Designing a helical minibinder for a thioredoxin-like ferredoxin

How does a small helical protein grip a surface that mixes grease with charge? The target is a thioredoxin-like [2Fe-2S] ferredoxin from Peptostreptococcaceae, and the site offers methionines, small hydrophobic residues and a cysteine-bearing loop beside acidic side chains. A binder has to cover the nonpolar parts without stranding the polar ones.

Target sequence: MKNLNIDICCGARCTMMGAVDLLEKAESFKSVFPDDNIIVQVVPCTQECKGTKTSAAPIVTINNEKMLNATPQKVMEKMMEVLR

Starting binder, 93 residues: SPPSEYSSEEKKELIKEIKKLIKEVKKVIKKYEKKKKKKHSSNEMADTLVIILYNLIDFFENNEDDMDYEILRRLFKVLRRIKRKVRKLIKNM

A model of the two together, with the target as the first chain:
């Protein structure tokens, strides 16, 4: 059993840059890896993209490792790395 | 090139369309909440999408005068897309 926590920024800017696609990708992993403890959460804006406008969005954190400019492919790859 | 008057009018029309869409979004959210009570269960994705819809609505309501046309277009598309996702999830409950 592996433990994976993924926090997806649900701020408007992150959402307009594709955060819902990331959320759906992460949620799909629950059925693929039913024996692993996968926690998918949306989190409020941390303001990390505020000073860079949208250049850092969307922002995702996987097991305390922050990913800027996240894509479904990057998220999938990181989640697979954690889960094998 | 034409004066910004046309861009301002297009922006005003888009804001009007977004306000109409937000009313539709609020109706979809209300429908989900009613079905959630009736079924004594919730859909995790729908709960999350409702949170995101409220974040988008708050963003619009607090910033509409400061958004340019392209940001408003992107907001409209995302609101509509998420509304449709919630409606589909309600149907499958």
């Amino acid at each position: 059993m592996k433990n994976l926590n993924i926090d997806i920024c649900c701020g408007a800017r992150c959402t307009m840059m594709g955060a819902v696609d990331l959320l759906e990708k992460a949620e799909s992993f629950k059925s693929v890896f039913p024996d692993d403890n996968i926690i998918v959460q949306v989190v409020p804006c941390t303001q990390e993209c505020k000073g860079t406008k949208t250049s850092a969005a969307p922002i995702v954190t996987i097991n305390n490792e922050k990913m800027l400019n996240a894509t479904p492919q990057k998220v999938m790859e990181k989640m697979m790395e954690v889960l094998r | 090139s034409p004066p910004s008057e046309y861009s301002s009018e297009e922006k005003k029309e888009l804001i009007k369309e977004i306000k109409k869409l937000i009313k539709e979004v609020k109706k979809v959210i209300k429908k989900y909440e009613k079905k959630k009570k009736k079924k004594h269960s919730s859909n995790e994705m729908a709960d999350t999408l409702v949170i995101i819809l409220y974040n988008l609505i708050d963003f619009f309501e607090n910033n509409e005068d400061d958004m340019d046309y392209e940001i408003l277009r992107r907001l409209f598309k995302v609101l509509r897309r998420i509304k449709r996702k919630v409606r589909k999830l309600i149907k499958n409950m």

Every structure and binding outcome here is predicted by computer, and none is measured. The binder faces the target with helices 2 and 3. Each variant is built from the best design so far, the parent, and compared with it.

1. Q: In helix 2, the binder's M45 rests on the target's L23 and E27, and N55 hydrogen-bonds to the backbone of target C10. Is M45N+N55L expected to keep, gain or lose binding? A: It is likely to lose a great deal, and no reliable complex emerges. Losing a nonpolar contact or a hydrogen bond could each be responsible. The parent stays.

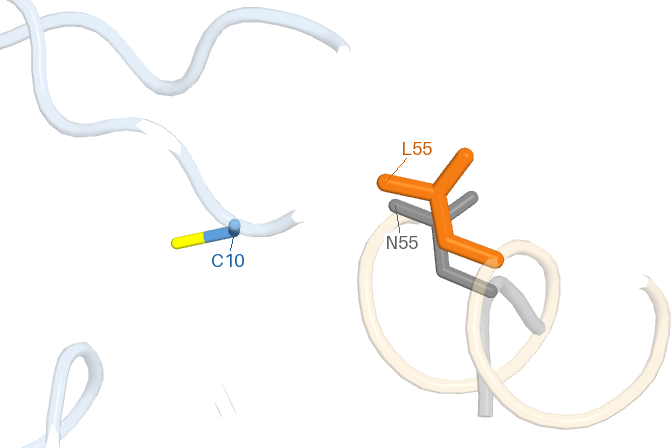
N55L beside target C10, with the old side chain gray, the new one orange and target residues blue. Throughout, dashed lines are the polar contacts of just the one model drawn; only those that persist from model to model count as bonds in the text.

2. Q: F59, in helix 2, covers the target's A12 and M16. If the binder carried F59L, would binding get stronger? A: No, it is predicted to weaken sharply, leaving the binder's placement uncertain. Leucine is also hydrophobic, so the ring's breadth probably matters. F59 stays.

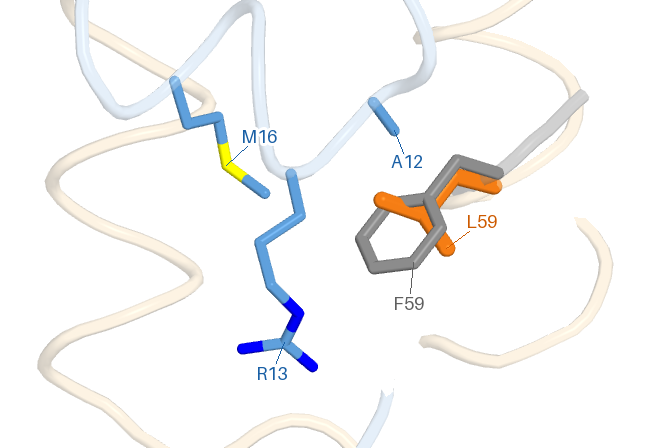
F59L with target A12, R13 and M16.

3. Q: The binder's L49 sits against target V20, while V78, in helix 3, grazes target T15 and M16. Would L49V+V78A bind better or worse than the parent? A: Worse, by prediction, so it is dropped. A78 settles against M16, but V49 hardly reaches V20, and the binder's R74 loses its hydrogen bond to the M16 backbone. Shortening both side chains may loosen the fit.

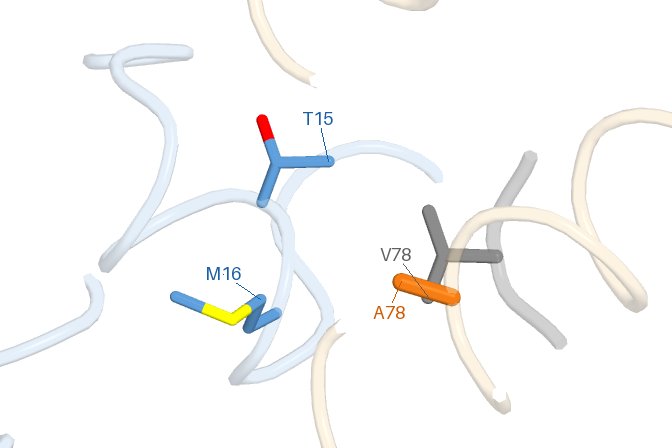
V78A with target T15 and M16.

4. Q: R74, in helix 3, lies along target M16 and hydrogen-bonds to its backbone. Is complex formation favored or disfavored by R74W? A: Strongly disfavored in the model, which finds no convincing arrangement. A rigid ring probably cannot mimic arginine's flexible stem and polar tip. R74 stays.

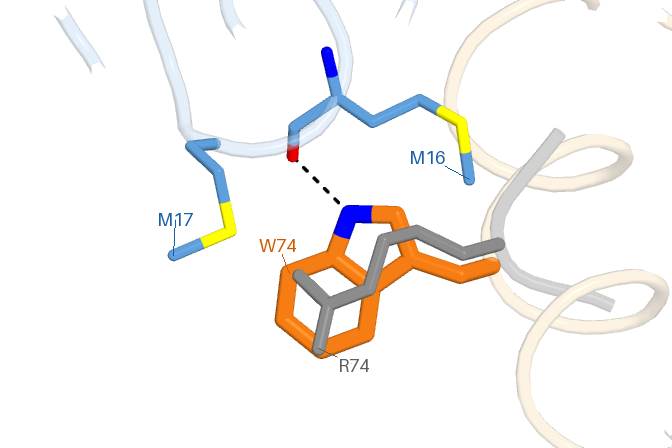
R74W with target M16 and M17.

5. Q: I52, in helix 2, touches the target's C10, T15 and V20. What's the binding outcome of I52F? A: A large predicted improvement. F52 keeps those partners and also reaches target A19 and V42, apparently filling space that isoleucine leaves open. The binder's I51 now meets target C10 and R74 meets target M17, though K85 rests less closely on target E24. This becomes the parent.

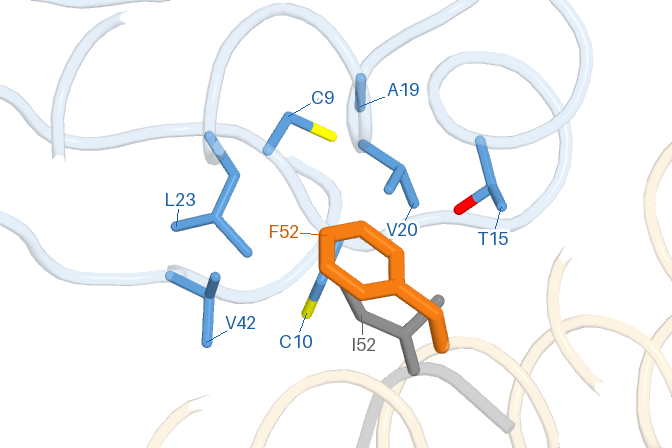
I52F among target C9, C10, T15, A19, V20, L23 and V42.

6. Q: In this parent, M45 leans on target L23, and V78 on target T15 and M16. What happens to affinity with M45R+V78L? A: Predicted affinity falls steeply, and the parent stands. L78 keeps valine's partners, but R45 leaves L23 and only brushes target E27. The binder's L49 and K85 slip off target V20, and R74 off target M17. Either replacement might be shifting the helices.

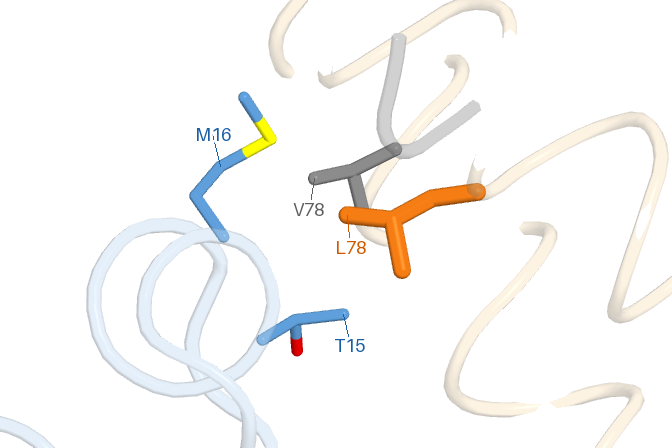
V78L with target T15 and M16.

7. Q: The binder's L56 touches target A12 and T15; K85 lies on target V20 and forms a salt bridge with target E24. Should L56I+K85G keep, gain or lose binding? A: A heavy loss is expected, so neither is kept. I56 has the same partners, while G85 has no lasting contact, and the binder's R81 picks up V20 and E24. Glycine removes a side chain and tends to destabilize helices, but isoleucine's different branching could also contribute.

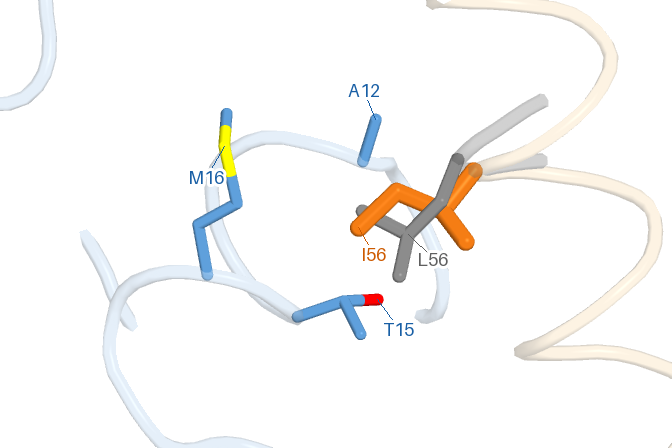
L56I with target A12, T15 and M16.

8. Q: R81, in helix 3, forms a salt bridge with target D21. Would R81F strengthen binding? A: No, it is predicted to weaken. F81 only skims target V20 and D21, seemingly too little to repay the lost charge pair. R81 stays.

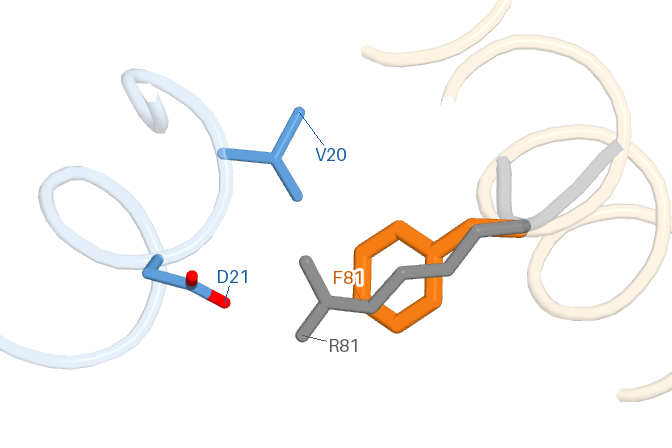
R81F with target V20 and D21.

9. Q: I71, in helix 3, touches target M16. Would the I71D variant bind better or worse than the parent? A: Neither; the prediction is about the same. D71 still meets M16 and adds a salt bridge with target R13, which may offset the lost hydrophobic character. The parent is unchanged.

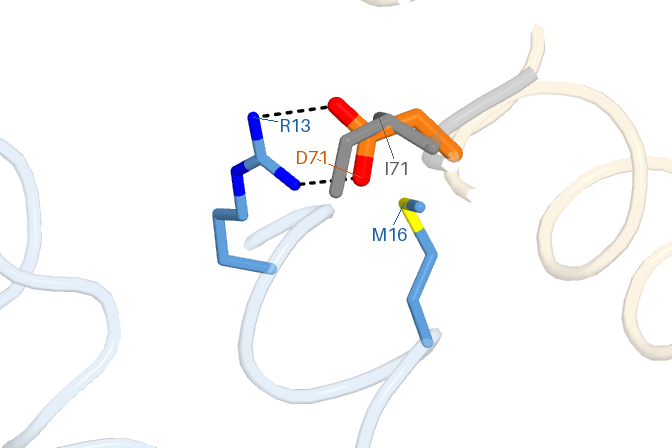
I71D with target R13 and M16.

10. Q: The binder's F52 spans target C10, T15, A19, V20 and V42. Is complex formation favored or disfavored by F52V? A: Heavily disfavored, the model says. V52 reaches only C10 and T15, and the contacts of binder I51 with C10 and binder R74 with target M17 vanish. Valine is probably too short for this hollow. F52 stays.

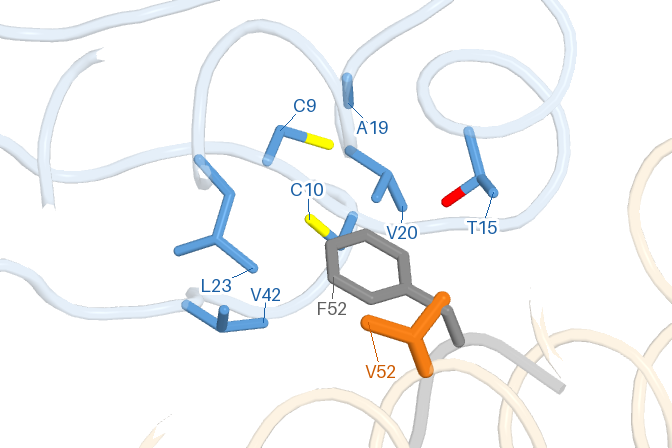
F52V among target C9, C10, T15, A19, V20, L23 and V42.

11. Q: The binder's M45 rests on target L23. What's the binding outcome of M45I? A: A predicted reduction, so M45 stays. I45 touches target E27 instead, and a new salt bridge between binder E44 and target K30 does not make up the difference. Methionine's long, unbranched, nonpolar chain may be what suits L23.

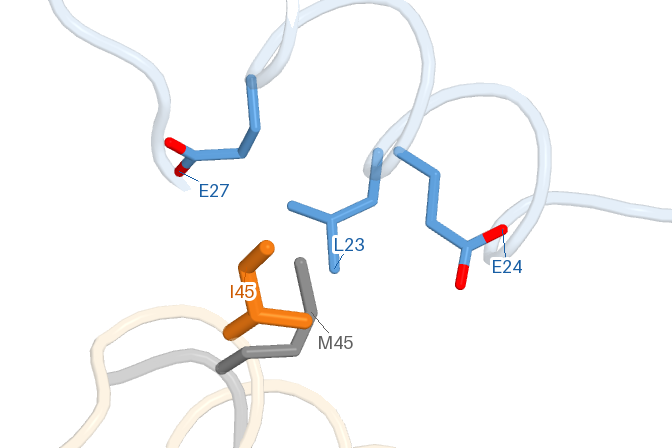
M45I with target L23, E24 and E27.

12. Q: The binder's N55 hydrogen-bonds to the backbone of target C10. What happens to affinity when N55S is introduced? A: Computed affinity holds steady. S55 bonds to the backbone at both C10 and target A12, suggesting that another small polar side chain can do this job. The parent remains.

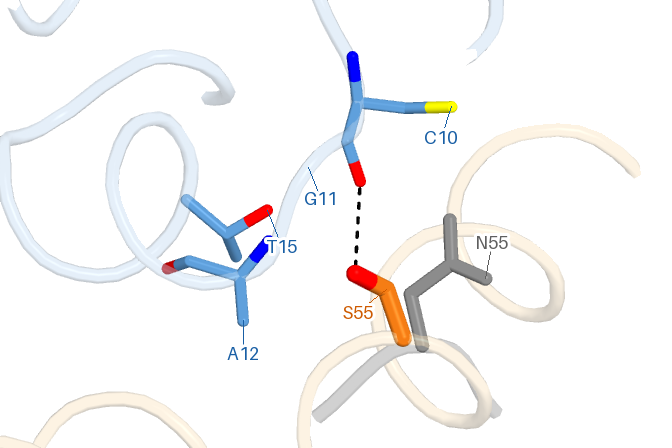
N55S with target C10, G11, A12 and T15.

13. Q: The binder's F52 fills the hollow around target C10, A19 and V42, and L56 touches target A12 and T15. Is F52M+L56M expected to keep, gain or lose binding? A: Likely to keep it. M52 retains the ring's partners except V42, and M56 retains leucine's. Binder I51 leaves C10, while binder F59 gains the target's T52. Long, flexible side chains seem adequate substitutes, but the pair is not carried forward.

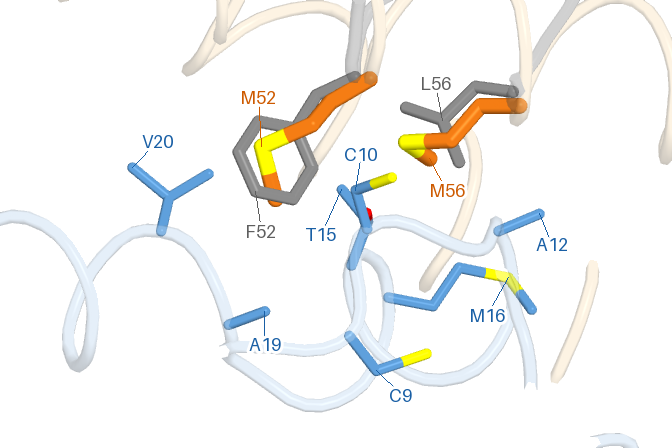
F52M+L56M with target C9, C10, A12, T15, M16, A19 and V20.

14. Q: The binder's V78 contacts target T15 and M16. If it carried V78E, would binding get stronger? A: No, predicted binding stays about the same. E78 loses T15 but keeps M16, perhaps through its nonpolar stem, with the charge pointing toward water. V78 is retained.

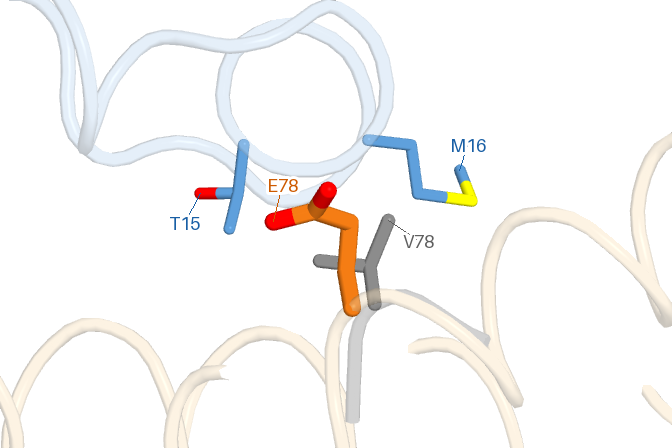
V78E with target T15 and M16.

15. Q: The binder's N55 bonds to the backbone of target C10; R74 bonds to that of target M16 and lies against M16 and M17. Would N55F+R74Y bind better or worse than the parent? A: Far worse in the prediction, with no dependable binding geometry. Rings may obstruct both polar contacts, echoing variants 1 and 4, though the two effects cannot be separated. Both are discarded.

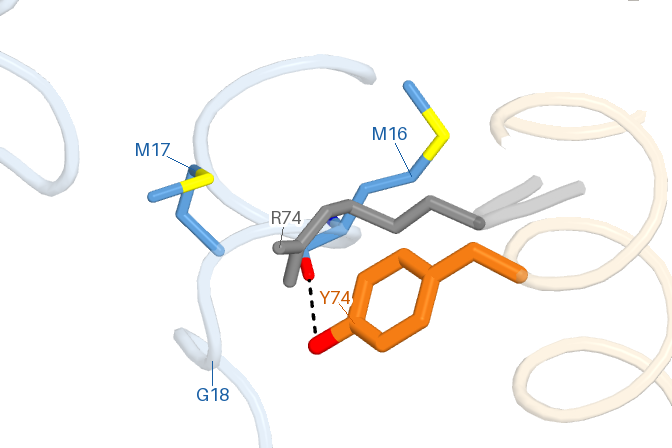
R74Y with target M16, M17 and G18.

16. Q: The binder's D68, in a loop, and R73, in helix 3, have no persistent contact with the target. Is complex formation favored or disfavored by D68P+R73S? A: Neither; modelled formation is unaffected. The new residues also stay clear of the target, which probably explains the tolerance. The parent is kept.

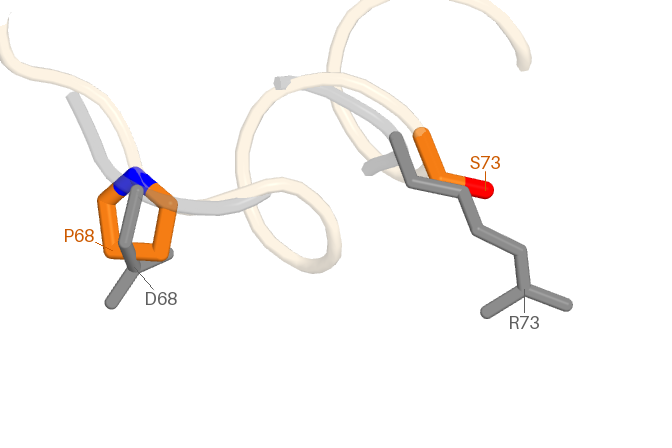
D68P+R73S, with no target residue near enough to draw.

17. Q: E44, in helix 2, has no stable target contact, while F52 touches target C10, T15, A19, V20 and V42. What's the binding outcome of E44F+F52M? A: A predicted improvement, and this becomes the parent. F44 lies across target L23, E27 and V40, and binder M45 gains target E24. M52 keeps only C10 and A19, and binder I51 leaves C10. The new aromatic surface plausibly outweighs those losses, and an acid is removed near the acidic E27, but E44F is never tested alone.

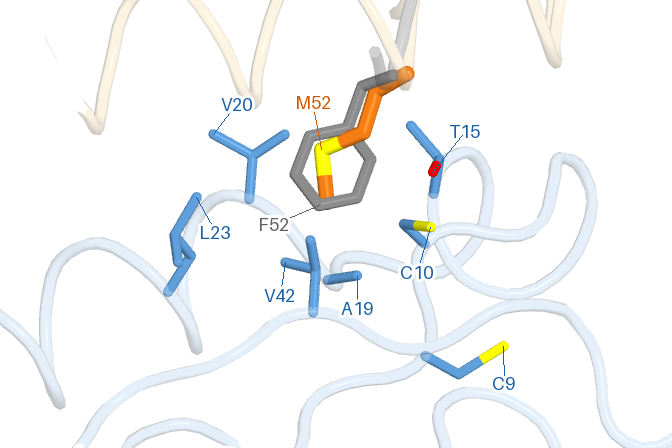
F52M among target C9, C10, T15, A19, V20, L23 and V42.

The best design overall is variant 17, which differs from the start by E44F+I52M. It is predicted to bind far better than the starting binder, with a confidently modelled interface.

Final sequence: SPPSEYSSEEKKELIKEIKKLIKEVKKVIKKYEKKKKKKHSSNFMADTLVIMLYNLIDFFENNEDDMDYEILRRLFKVLRRIKRKVRKLIKNM

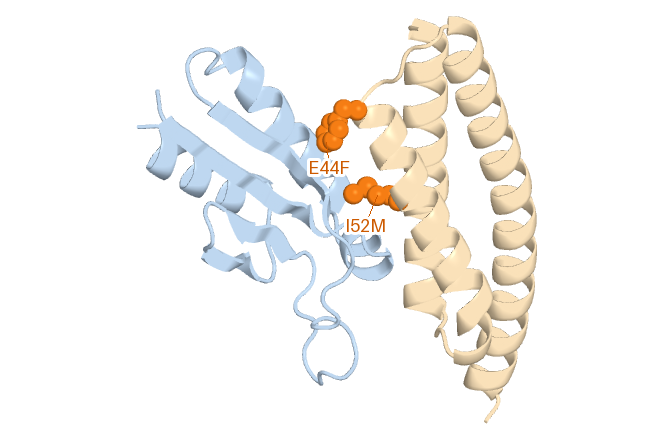
The final complex, with the target pale blue, the binder pale orange and the side chains that differ from the start as orange spheres.

So what does this target want? Along binder helix 2, the predictions favor ample nonpolar side chains. Position 52, facing target C10 and A19, does well with phenylalanine or, in the pairs tried, methionine; the shorter, branched isoleucine and valine fare worse. F59 suits target A12 and M16, while M45 and probably F44 suit the patch around target L23. Binder L49 and L56 cover target V20 and T15, and the variants containing L49V or L56I both lose ground.

Around that core, the predictions favor a small hydrogen-bonding residue at binder position 55 for the target's C10 backbone, arginine at 74 alongside target M16 and M17, and positive charges at 81 and probably 85 for target D21 and E24. Binder positions 71 and 78 tolerate an acid, and 68 and 73 appear forgiving. They argue against shrinking the core side chains, or putting bulky hydrophobic residues in place of the polar ones at 55, 74 and 81.